Tuning an antibody Fv against a DUF305 protein

The target is a DUF305 domain-containing protein from Alphaproteobacteria: MRSRMTLLMAIGLSVSTAAIAQTDGFASAMDAAMTRMHGAMMTGYSNDPDRDFARMMIPHHQGAIDMAEIELRYGKDERLRRLAQGIIVEQRQEIAVMQGILSEGGALPRHTGPTATGHPHHGDRS

The starting binder is an antibody Fv with heavy and light variable domains: VH: EVKLVESGPELKKPGETVKISCKASGFSLTDYNMNWVKQAPGKGLKWMGWINTYIGELTYADDFKGRFAFSLETSASTAYLQINNLKNEDTATYFCARGDYKSGGMDYWGQGTTLTVSS VL: DIVMTQAPATLSVTPGDRVSLSCRASQSVNKRLYWYQQKSHESPRLLLKYASEPESGIPSRFSGSGSGSDFTLTINSVEPEDVGMYYCQNLYLLPHTFGGGTKLEIK

This is the structural model for those sequences.
């Protein structure tokens, strides 16, 4: 009798634990994506509204991509999964446009590995 | 555990170039902003700028536009500060510091790299 | 660029004193004001986020207040290990300027 009650509690707890973990996984991932997106959008204002717009919209778009990827991980509705794939593609393209515009004023320099032979160059010689 | 380990002390002459490294462990460089901060001997902290790794943008404070270059080598988990055409006023301790996206604050700092520029 | 002004430049105190350090911004920085402690020959340490939110592991004697352009760091009962420099930093406007610092010392 005690063995059967222990087994039933273990089975019930196991099912409940798995369901709780799945719910926590999606909600936790969505909350983390929202927190990262919001923090990254709040990098500080300058006197250039166009550059500020791009600085804020890049992480906004990346947050939407991250959330769409979470939908693809946890979601079951094929219509929403197709929409998520569309979001990823379209917003990556818009991010690339905005990064290109920002790079005209100070893009992250491309680093090089071990010193290339021959020619000293700007920034990428270490 | 999160750590930032900077390269060792540098002794240079005016006109030379230095490249200071900052090796990260316990986190991914692409998930945080990387700040550089200057502290001249006996002076306060001066924000030099950062690499915003989320958007791929470099920001330099006005005094650090020109001779200063930030970069990342993500495969080595290392950030770099390069200073070209060194001047005596570049003598300082240089800190790298991680910027938390959630708060923005610099929650982890390197130990500092002392640079001495003298003729 | 925004100017961050800290006062006093030096504060000499006795252990157990309640002390307040001022940070004034030349423009509103909302609540995006951050406090750091730097002990002699050490790297800075983040104390407070968003003007008043303590970083993990910060002793409860440290507290912060203010919004907009006037901010205060309060040390409720100063301990000898609190000796060092204290800096405020703006994160609302670029560049992310530091204040000039307040030196805390024991008499």
């Amino acid at each position: 009798m005690r063995s059967r009650m222990t087994l039933l509690m273990a089975i019930g707890l196991s099912v409940s634990t798995a369901a709780i973990a799945q719910t926590d996984g999606f909600a936790s991932a969505m909350d983390a994506a929202m927190t990262r997106m919001h923090g990254a959008m709040m990098t500080g204002y300058s006197n250039d509204p166009d550059r500020d717009f791009a600085r804020m919209m890049i992480p906004h778009h990346q947050g939407a991509i991250d959330m769409a990827e979470i939908e693809l991980r946890y979601g079951k509705d094929e219509r929403l999964r197709r929409l998520a794939q569309g979001i990823i593609v379209e917003q990556r393209q818009e991010i690339a446009v905005m990064q290109g515009i920002l790079s005209e004023g100070g893009a992250l320099p491309r680093h090089t590995g071990p010193t290339a032979t021959g020619h000293p160059h700007h920034g990428d010689r270490s | 555990e999160v750590k930032l380990v900077e390269s060792g002390p540098e002794l240079k002459k005016p006109g030379e170039t230095v490249k200071i490294s900052c090796k990260a462990s316990g986190f991914s460089l692409t998930d945080y902003n990387m700040n550089w901060v200057k502290q001249a001997p006996g002076k306060g902290l001066k924000w030099m700028g950062w690499i915003n790794t989320y958007i791929g943008e470099l920001t330099y404070a006005d005094d650090f536009k020109g001779r200063f270059a930030f970069s990342l080598e993500t495969s080595a988990s290392t950030a770099y500060l390069q200073i070209n055409n060194l001047k005596n006023e570049d003598t300082a301790t240089y800190f790298c510091a991680r910027g938390d996206y959630k708060s923005g604050g610099m929650d982890y700092w390197g130990q500092g790299t002392t640079l001495t520029v003298s003729s | 660029d925004i100017v961050m002004t800290q006062a006093p430049a030096t504060l000499s105190v006795t252990p157990g004193d309640r002390v307040s350090l001022s940070c004034r911004a030349s423009q509103s920085v909302n609540k995006r004001l951050y406090w750091y402690q730097q002990k002699s020959h050490e790297s800075p340490r983040l104390l407070l986020k968003y003007a008043s939110e303590p970083e993990s592991g910060i002793p409860s004697r440290f507290s912060g207040s203010g919004s907009g352009s006037d901010f205060t760091l309060t040390i409720n009962s100063v301990e000898p290990e609190d000796v060092g420099m204290y800096y405020c930093q703006n994160l609302y406007l670029l560049p992310h300027t530091f204040g000039g610092g307040t030196k805390l010392e024991i008499k």

The site includes a helical stretch of the target around Thr35 to Ala40, a loop from Met42 to Tyr45, and a helical surface bearing Arg55, Ile58, Pro59 and Gln62. At the outset, the heavy chain covers the helices while the light chain lies along the loop. Binder residues are always labelled heavy or light, and all others belong to the target. Numbering runs sequentially along each chain and follows no antibody scheme.

All structures and binding effects described here are computed, and none has been measured. Each design is built from, and compared with, the best so far, called the current lead.

The first design makes heavy Tyr101→His in CDR-H3, and predicted affinity is about the same. The tyrosine rests against Ala40, whereas the histidine meets Thr35 and forms a backbone hydrogen bond with Gly39. The binder shifts, gaining hydrogen bonds to Ala40 and Asp66 but losing packing against Ala107 and Leu108, so gains and losses may cancel. The starting binder remains the current lead.

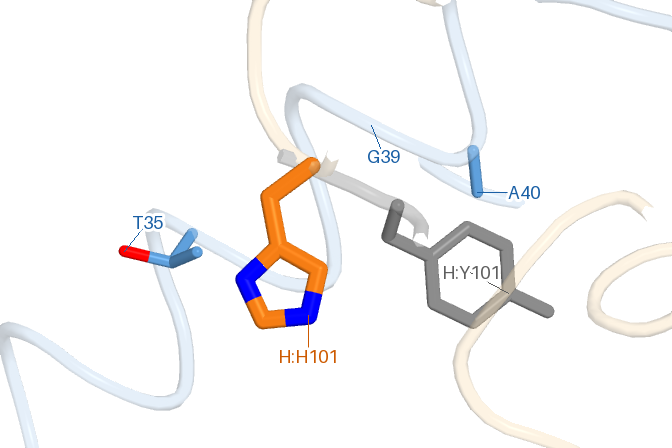
Heavy Tyr101→His, with the old side chain in gray, the new one in orange, and target Thr35, Gly39 and Ala40 in blue. These views use one predicted model apiece and draw its polar contacts as dashes; the text follows the consensus of the predictions, so the two can differ.

Next door, heavy Lys102→Thr comes out level in the prediction and is not kept. Either side chain lies against Thr35, suggesting that this contact needs neither lysine's length nor its charge. The pose moves, and light Leu93 loses its contact with Tyr45.

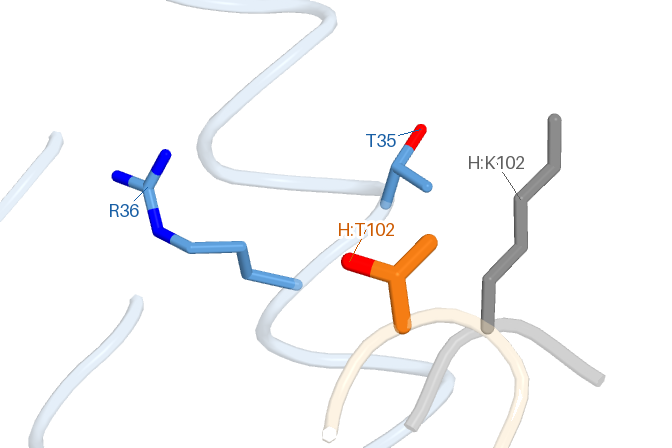
Heavy Lys102→Thr beside target Thr35 and Arg36.

In CDR-H2, heavy Tyr54→Asp is predicted to destabilize the complex. The tyrosine fits against Ala40, Pro59 and Gln62, a surface that a short, charged aspartate probably cannot cover. The mutant cannot be placed reliably on the target, so this reading rests on the old contacts alone. The tyrosine stays.

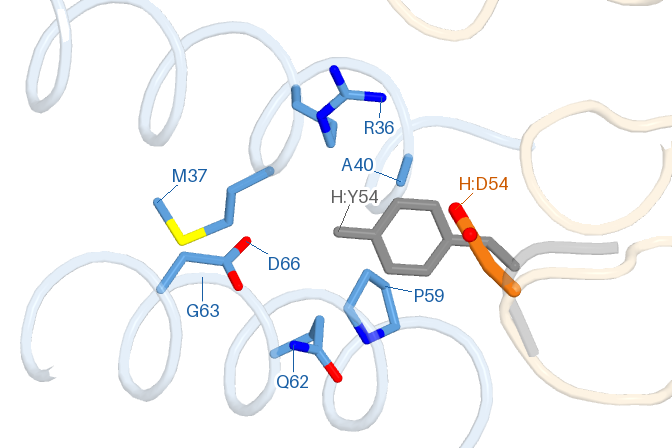
Heavy Tyr54→Asp among target residues including Ala40, Pro59, Gln62 and Asp66.

Heavy Ile55→Val comes out ahead in the prediction. Isoleucine contacts Arg55, Ile58 and Pro59; valine, a carbon smaller, keeps Ile58 and Pro59 and exchanges Arg55 for Gln62. As the binder resettles, heavy Asn52 hydrogen-bonds to the Ala40 backbone, and heavy Tyr54 to Asp66 and the Gly63 backbone. In return, heavy Ile51 leaves Leu108, and heavy Glu57 gives up its salt bridge with Arg51 and its packing against Arg55. The smaller side chain may let CDR-H2 seat better on the helices. This design becomes the current lead.

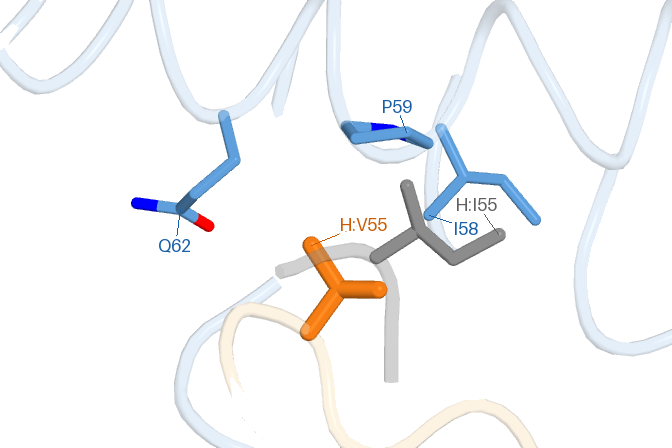
Heavy Ile55→Val with target Ile58, Pro59 and Gln62, the old binder overlaid on the new pose.

With heavy Asn52→Leu, predicted affinity hardly changes. The hydrogen bond to the Ala40 backbone gives way to nonpolar contact with the same residue, and a shift in pose breaks a salt bridge between heavy Asp31 and Arg36. Either way of meeting Ala40 seems acceptable, and the asparagine is retained.

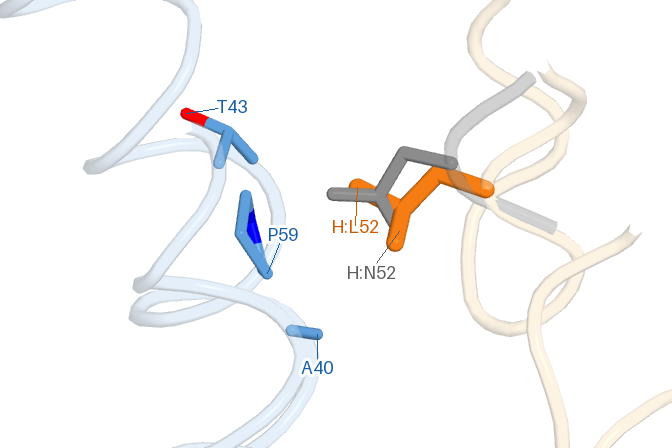
Heavy Asn52→Leu near target Ala40, Thr43 and Pro59.

Heavy Gly56→Gln is computed to be neutral. In the current lead the glycine has no persistent partner on the target, and glutamine finds none either, which probably explains the indifference. The mutation is dropped.

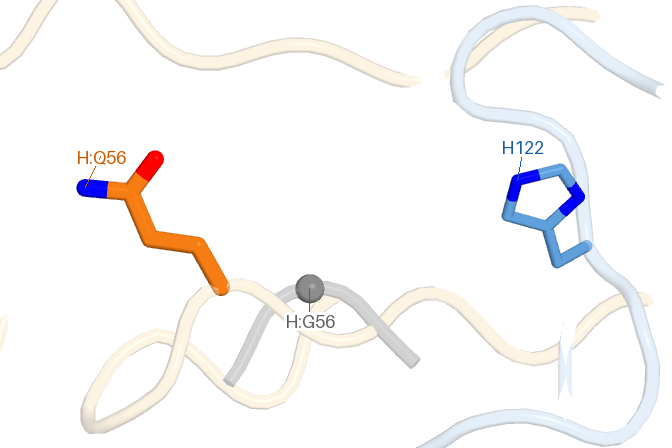
Heavy Gly56→Gln, shown with target His122.

In CDR-L3, light Leu93→Ile leaves predicted affinity much as it was. Leucine sits against Tyr45, while isoleucine, which branches closer to the backbone, only grazes it. A close fit here appears to matter little, and the current lead stands.

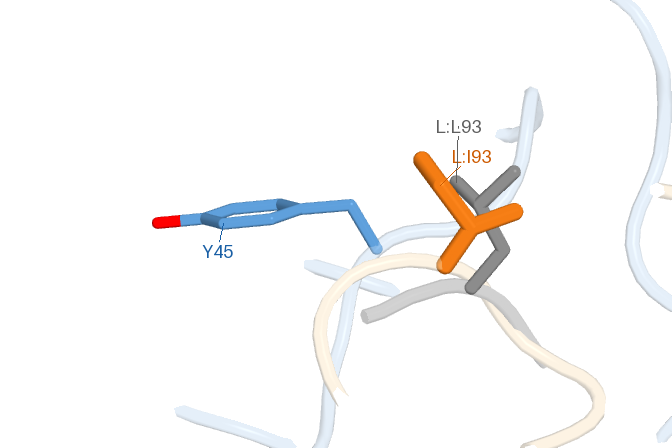
Light Leu93→Ile beside target Tyr45.

For light Leu94→Gln, predicted affinity is lower. Both residues contact Gly44 and pair with Tyr45 through a backbone hydrogen bond. Glutamine adds a hydrogen bond to the Thr43 backbone but lacks leucine's packing against Arg55, and the altered pose brings heavy Tyr101 against Arg36. A polar amide must shed water to enter an interface, so its new bond may not repay that cost and the lost packing. Leucine is kept.

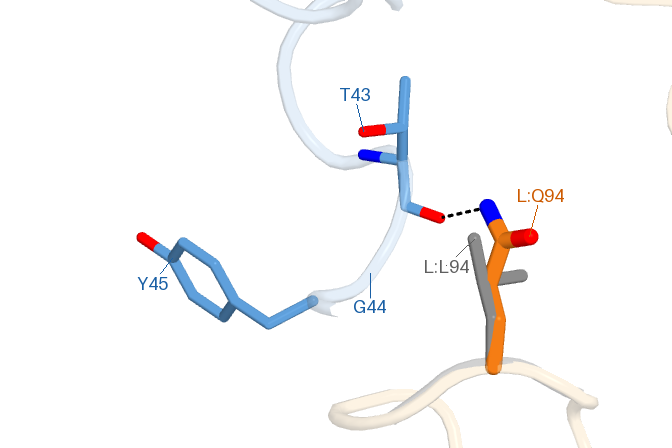
Light Leu94→Gln with target Thr43, Gly44 and Tyr45, the old binder overlaid on the new pose.

The design carrying heavy Trp50→Tyr roughly ties with the current lead in the prediction and is set aside. Tryptophan presses against Thr43, whereas the smaller ring only brushes Met42 and Thr43. Light Leu94 picks up contact with Thr43, perhaps making up the difference.

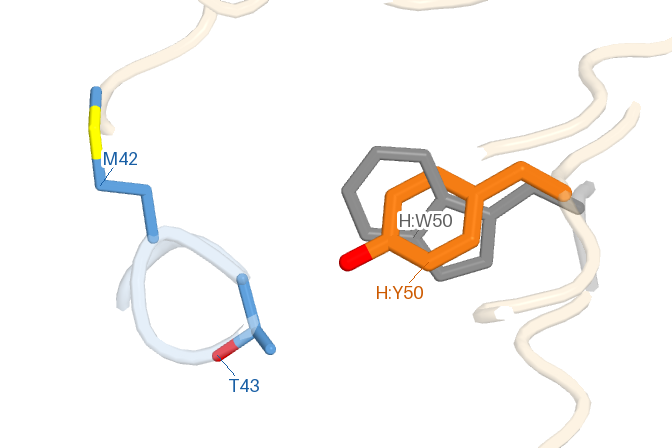
Heavy Trp50→Tyr near target Met42 and Thr43.

In CDR-H1, heavy Asp31→Trp is predicted to stabilize the complex. Aspartate forms a salt bridge with Arg36; tryptophan instead lies against both Arg36 and Ala32, and in the adjusted pose heavy Thr30 gains a hydrogen bond to Arg36. Salt bridges near solvent are often worth little, and arginine offers a broad surface to an aromatic ring, so the exchange plausibly adds packing while leaving Arg36 a polar partner. The mutation joins heavy Val55 in the current lead.

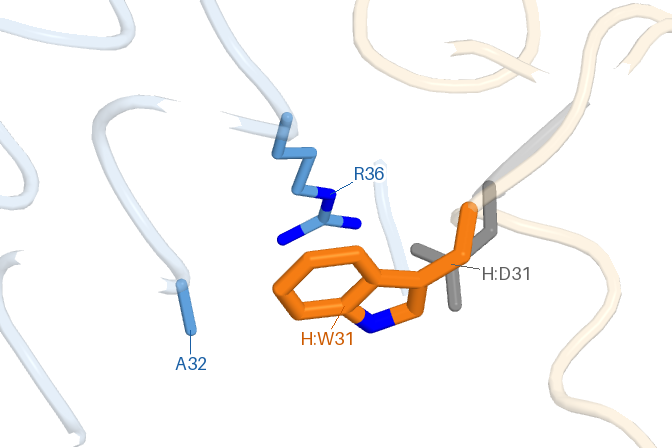
Heavy Asp31→Trp with target Ala32 and Arg36.

Heavy Lys102→Asn has no clear effect on predicted affinity and is not adopted. The pose shifts, and lysine's contact with Thr35 is replaced by glancing contact with Thr35 and Met42. Taken with the earlier threonine, this suggests that the position contributes little.

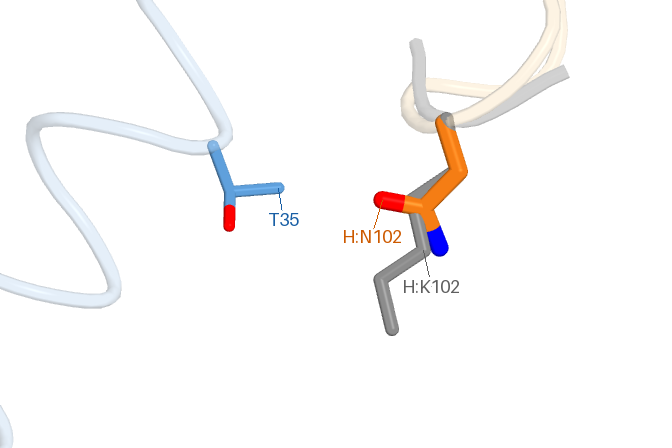
Heavy Lys102→Asn beside target Thr35.

Heavy Tyr54→Gln comes out behind in the prediction. By now the tyrosine nestles among Arg36, Ala40, Pro59, Gln62 and Asp66, hydrogen-bonding to Asp66 and to the backbones of Gln62 and Gly63. Glutamine retains only Ala40. The binder moves, restoring the heavy Glu57 salt bridges with Arg51 and Arg55 and bringing heavy Val55 against Arg55, but heavy Thr30 loses its bonds to Arg36 and heavy Trp31 leaves Ala32. As with aspartate, a smaller polar group apparently cannot replace the ring, and the tyrosine remains.

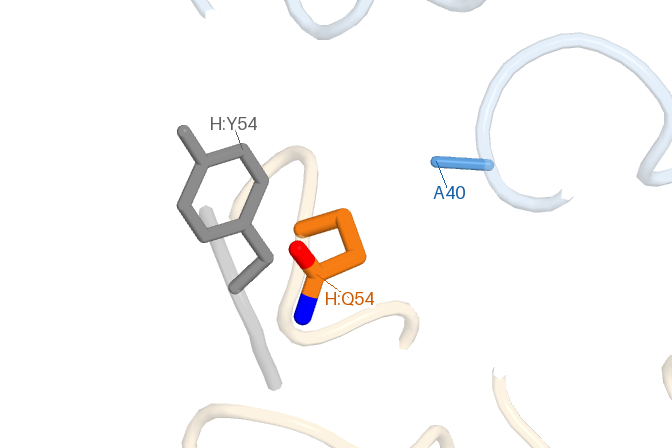
Heavy Tyr54→Gln with target Ala40, the old binder overlaid on the new pose.

Heavy Tyr101→Thr is computed to be favorable. In the current lead the tyrosine merely skims Thr35, Arg36, Gly39 and Met42, while threonine settles against Thr35. The pose changes, and light His96 loses its hydrogen bond to the Thr43 backbone. A compact residue may fit better here, but histidine also reached Thr35 without a predicted gain, albeit in an earlier background, so that contact alone does not explain the result. The threonine is carried forward.

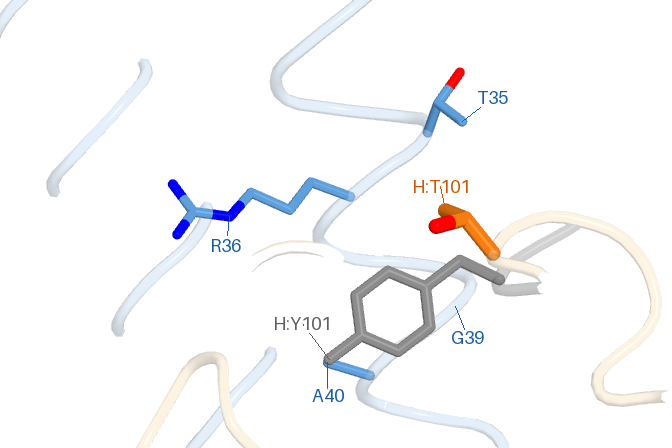
Heavy Tyr101→Thr among target Thr35, Arg36, Gly39 and Ala40.

After heavy Ser28→Thr in CDR-H1, the prediction is essentially unchanged. Neither residue engages the target consistently, so the added methyl group likely has nothing to act on. Serine stays.

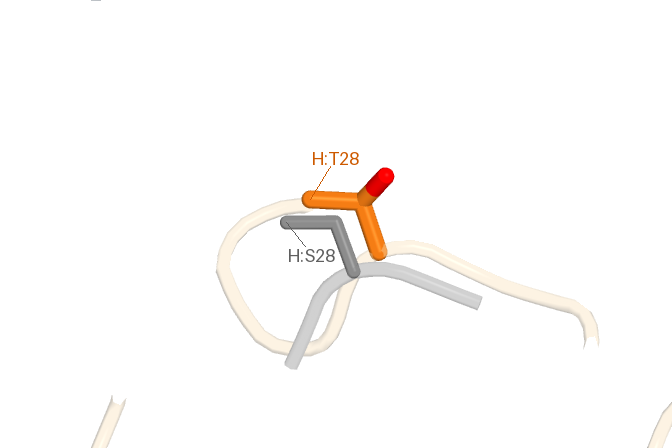
Heavy Ser28→Thr, with no target residue near enough to be drawn.

The best design overall combines heavy Asp31→Trp, heavy Ile55→Val and heavy Tyr101→Thr. It comes out far ahead of the starting binder in the prediction, and its interface is modelled with confidence.

Its sequence is: VH: EVKLVESGPELKKPGETVKISCKASGFSLTWYNMNWVKQAPGKGLKWMGWINTYVGELTYADDFKGRFAFSLETSASTAYLQINNLKNEDTATYFCARGDTKSGGMDYWGQGTTLTVSS VL: DIVMTQAPATLSVTPGDRVSLSCRASQSVNKRLYWYQQKSHESPRLLLKYASEPESGIPSRFSGSGSGSDFTLTINSVEPEDVGMYYCQNLYLLPHTFGGGTKLEIK

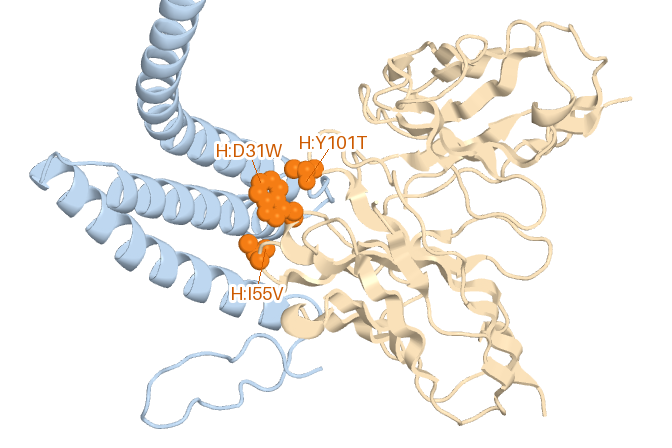
The whole final complex, with the target in pale blue, the binder in pale orange, and side chains that differ from the start as orange spheres.

Against this target, the predictions favor an interface built around heavy Tyr54, with its ring against Ala40 and Pro59 and its hydrogen bonds reaching Gln62, Gly63 and Asp66. Around it they prefer a small hydrophobic valine at heavy 55 for Ile58 and Pro59, a broad aromatic at heavy 31 for Ala32 and Arg36, and a compact threonine at heavy 101 beside Thr35. On the target loop, light Tyr92 and light Leu94 pair with the Tyr45 backbone, and the nonpolar leucine is preferred to glutamine.

Heavy positions 28, 50, 52, 56 and 102 and light position 93 tolerate the substitutions tried, with no predicted benefit. What the predictions discourage is replacing the well-packed side chains at heavy 54 or light 94 with polar, nonaromatic ones, even when the exchange offers a new hydrogen bond.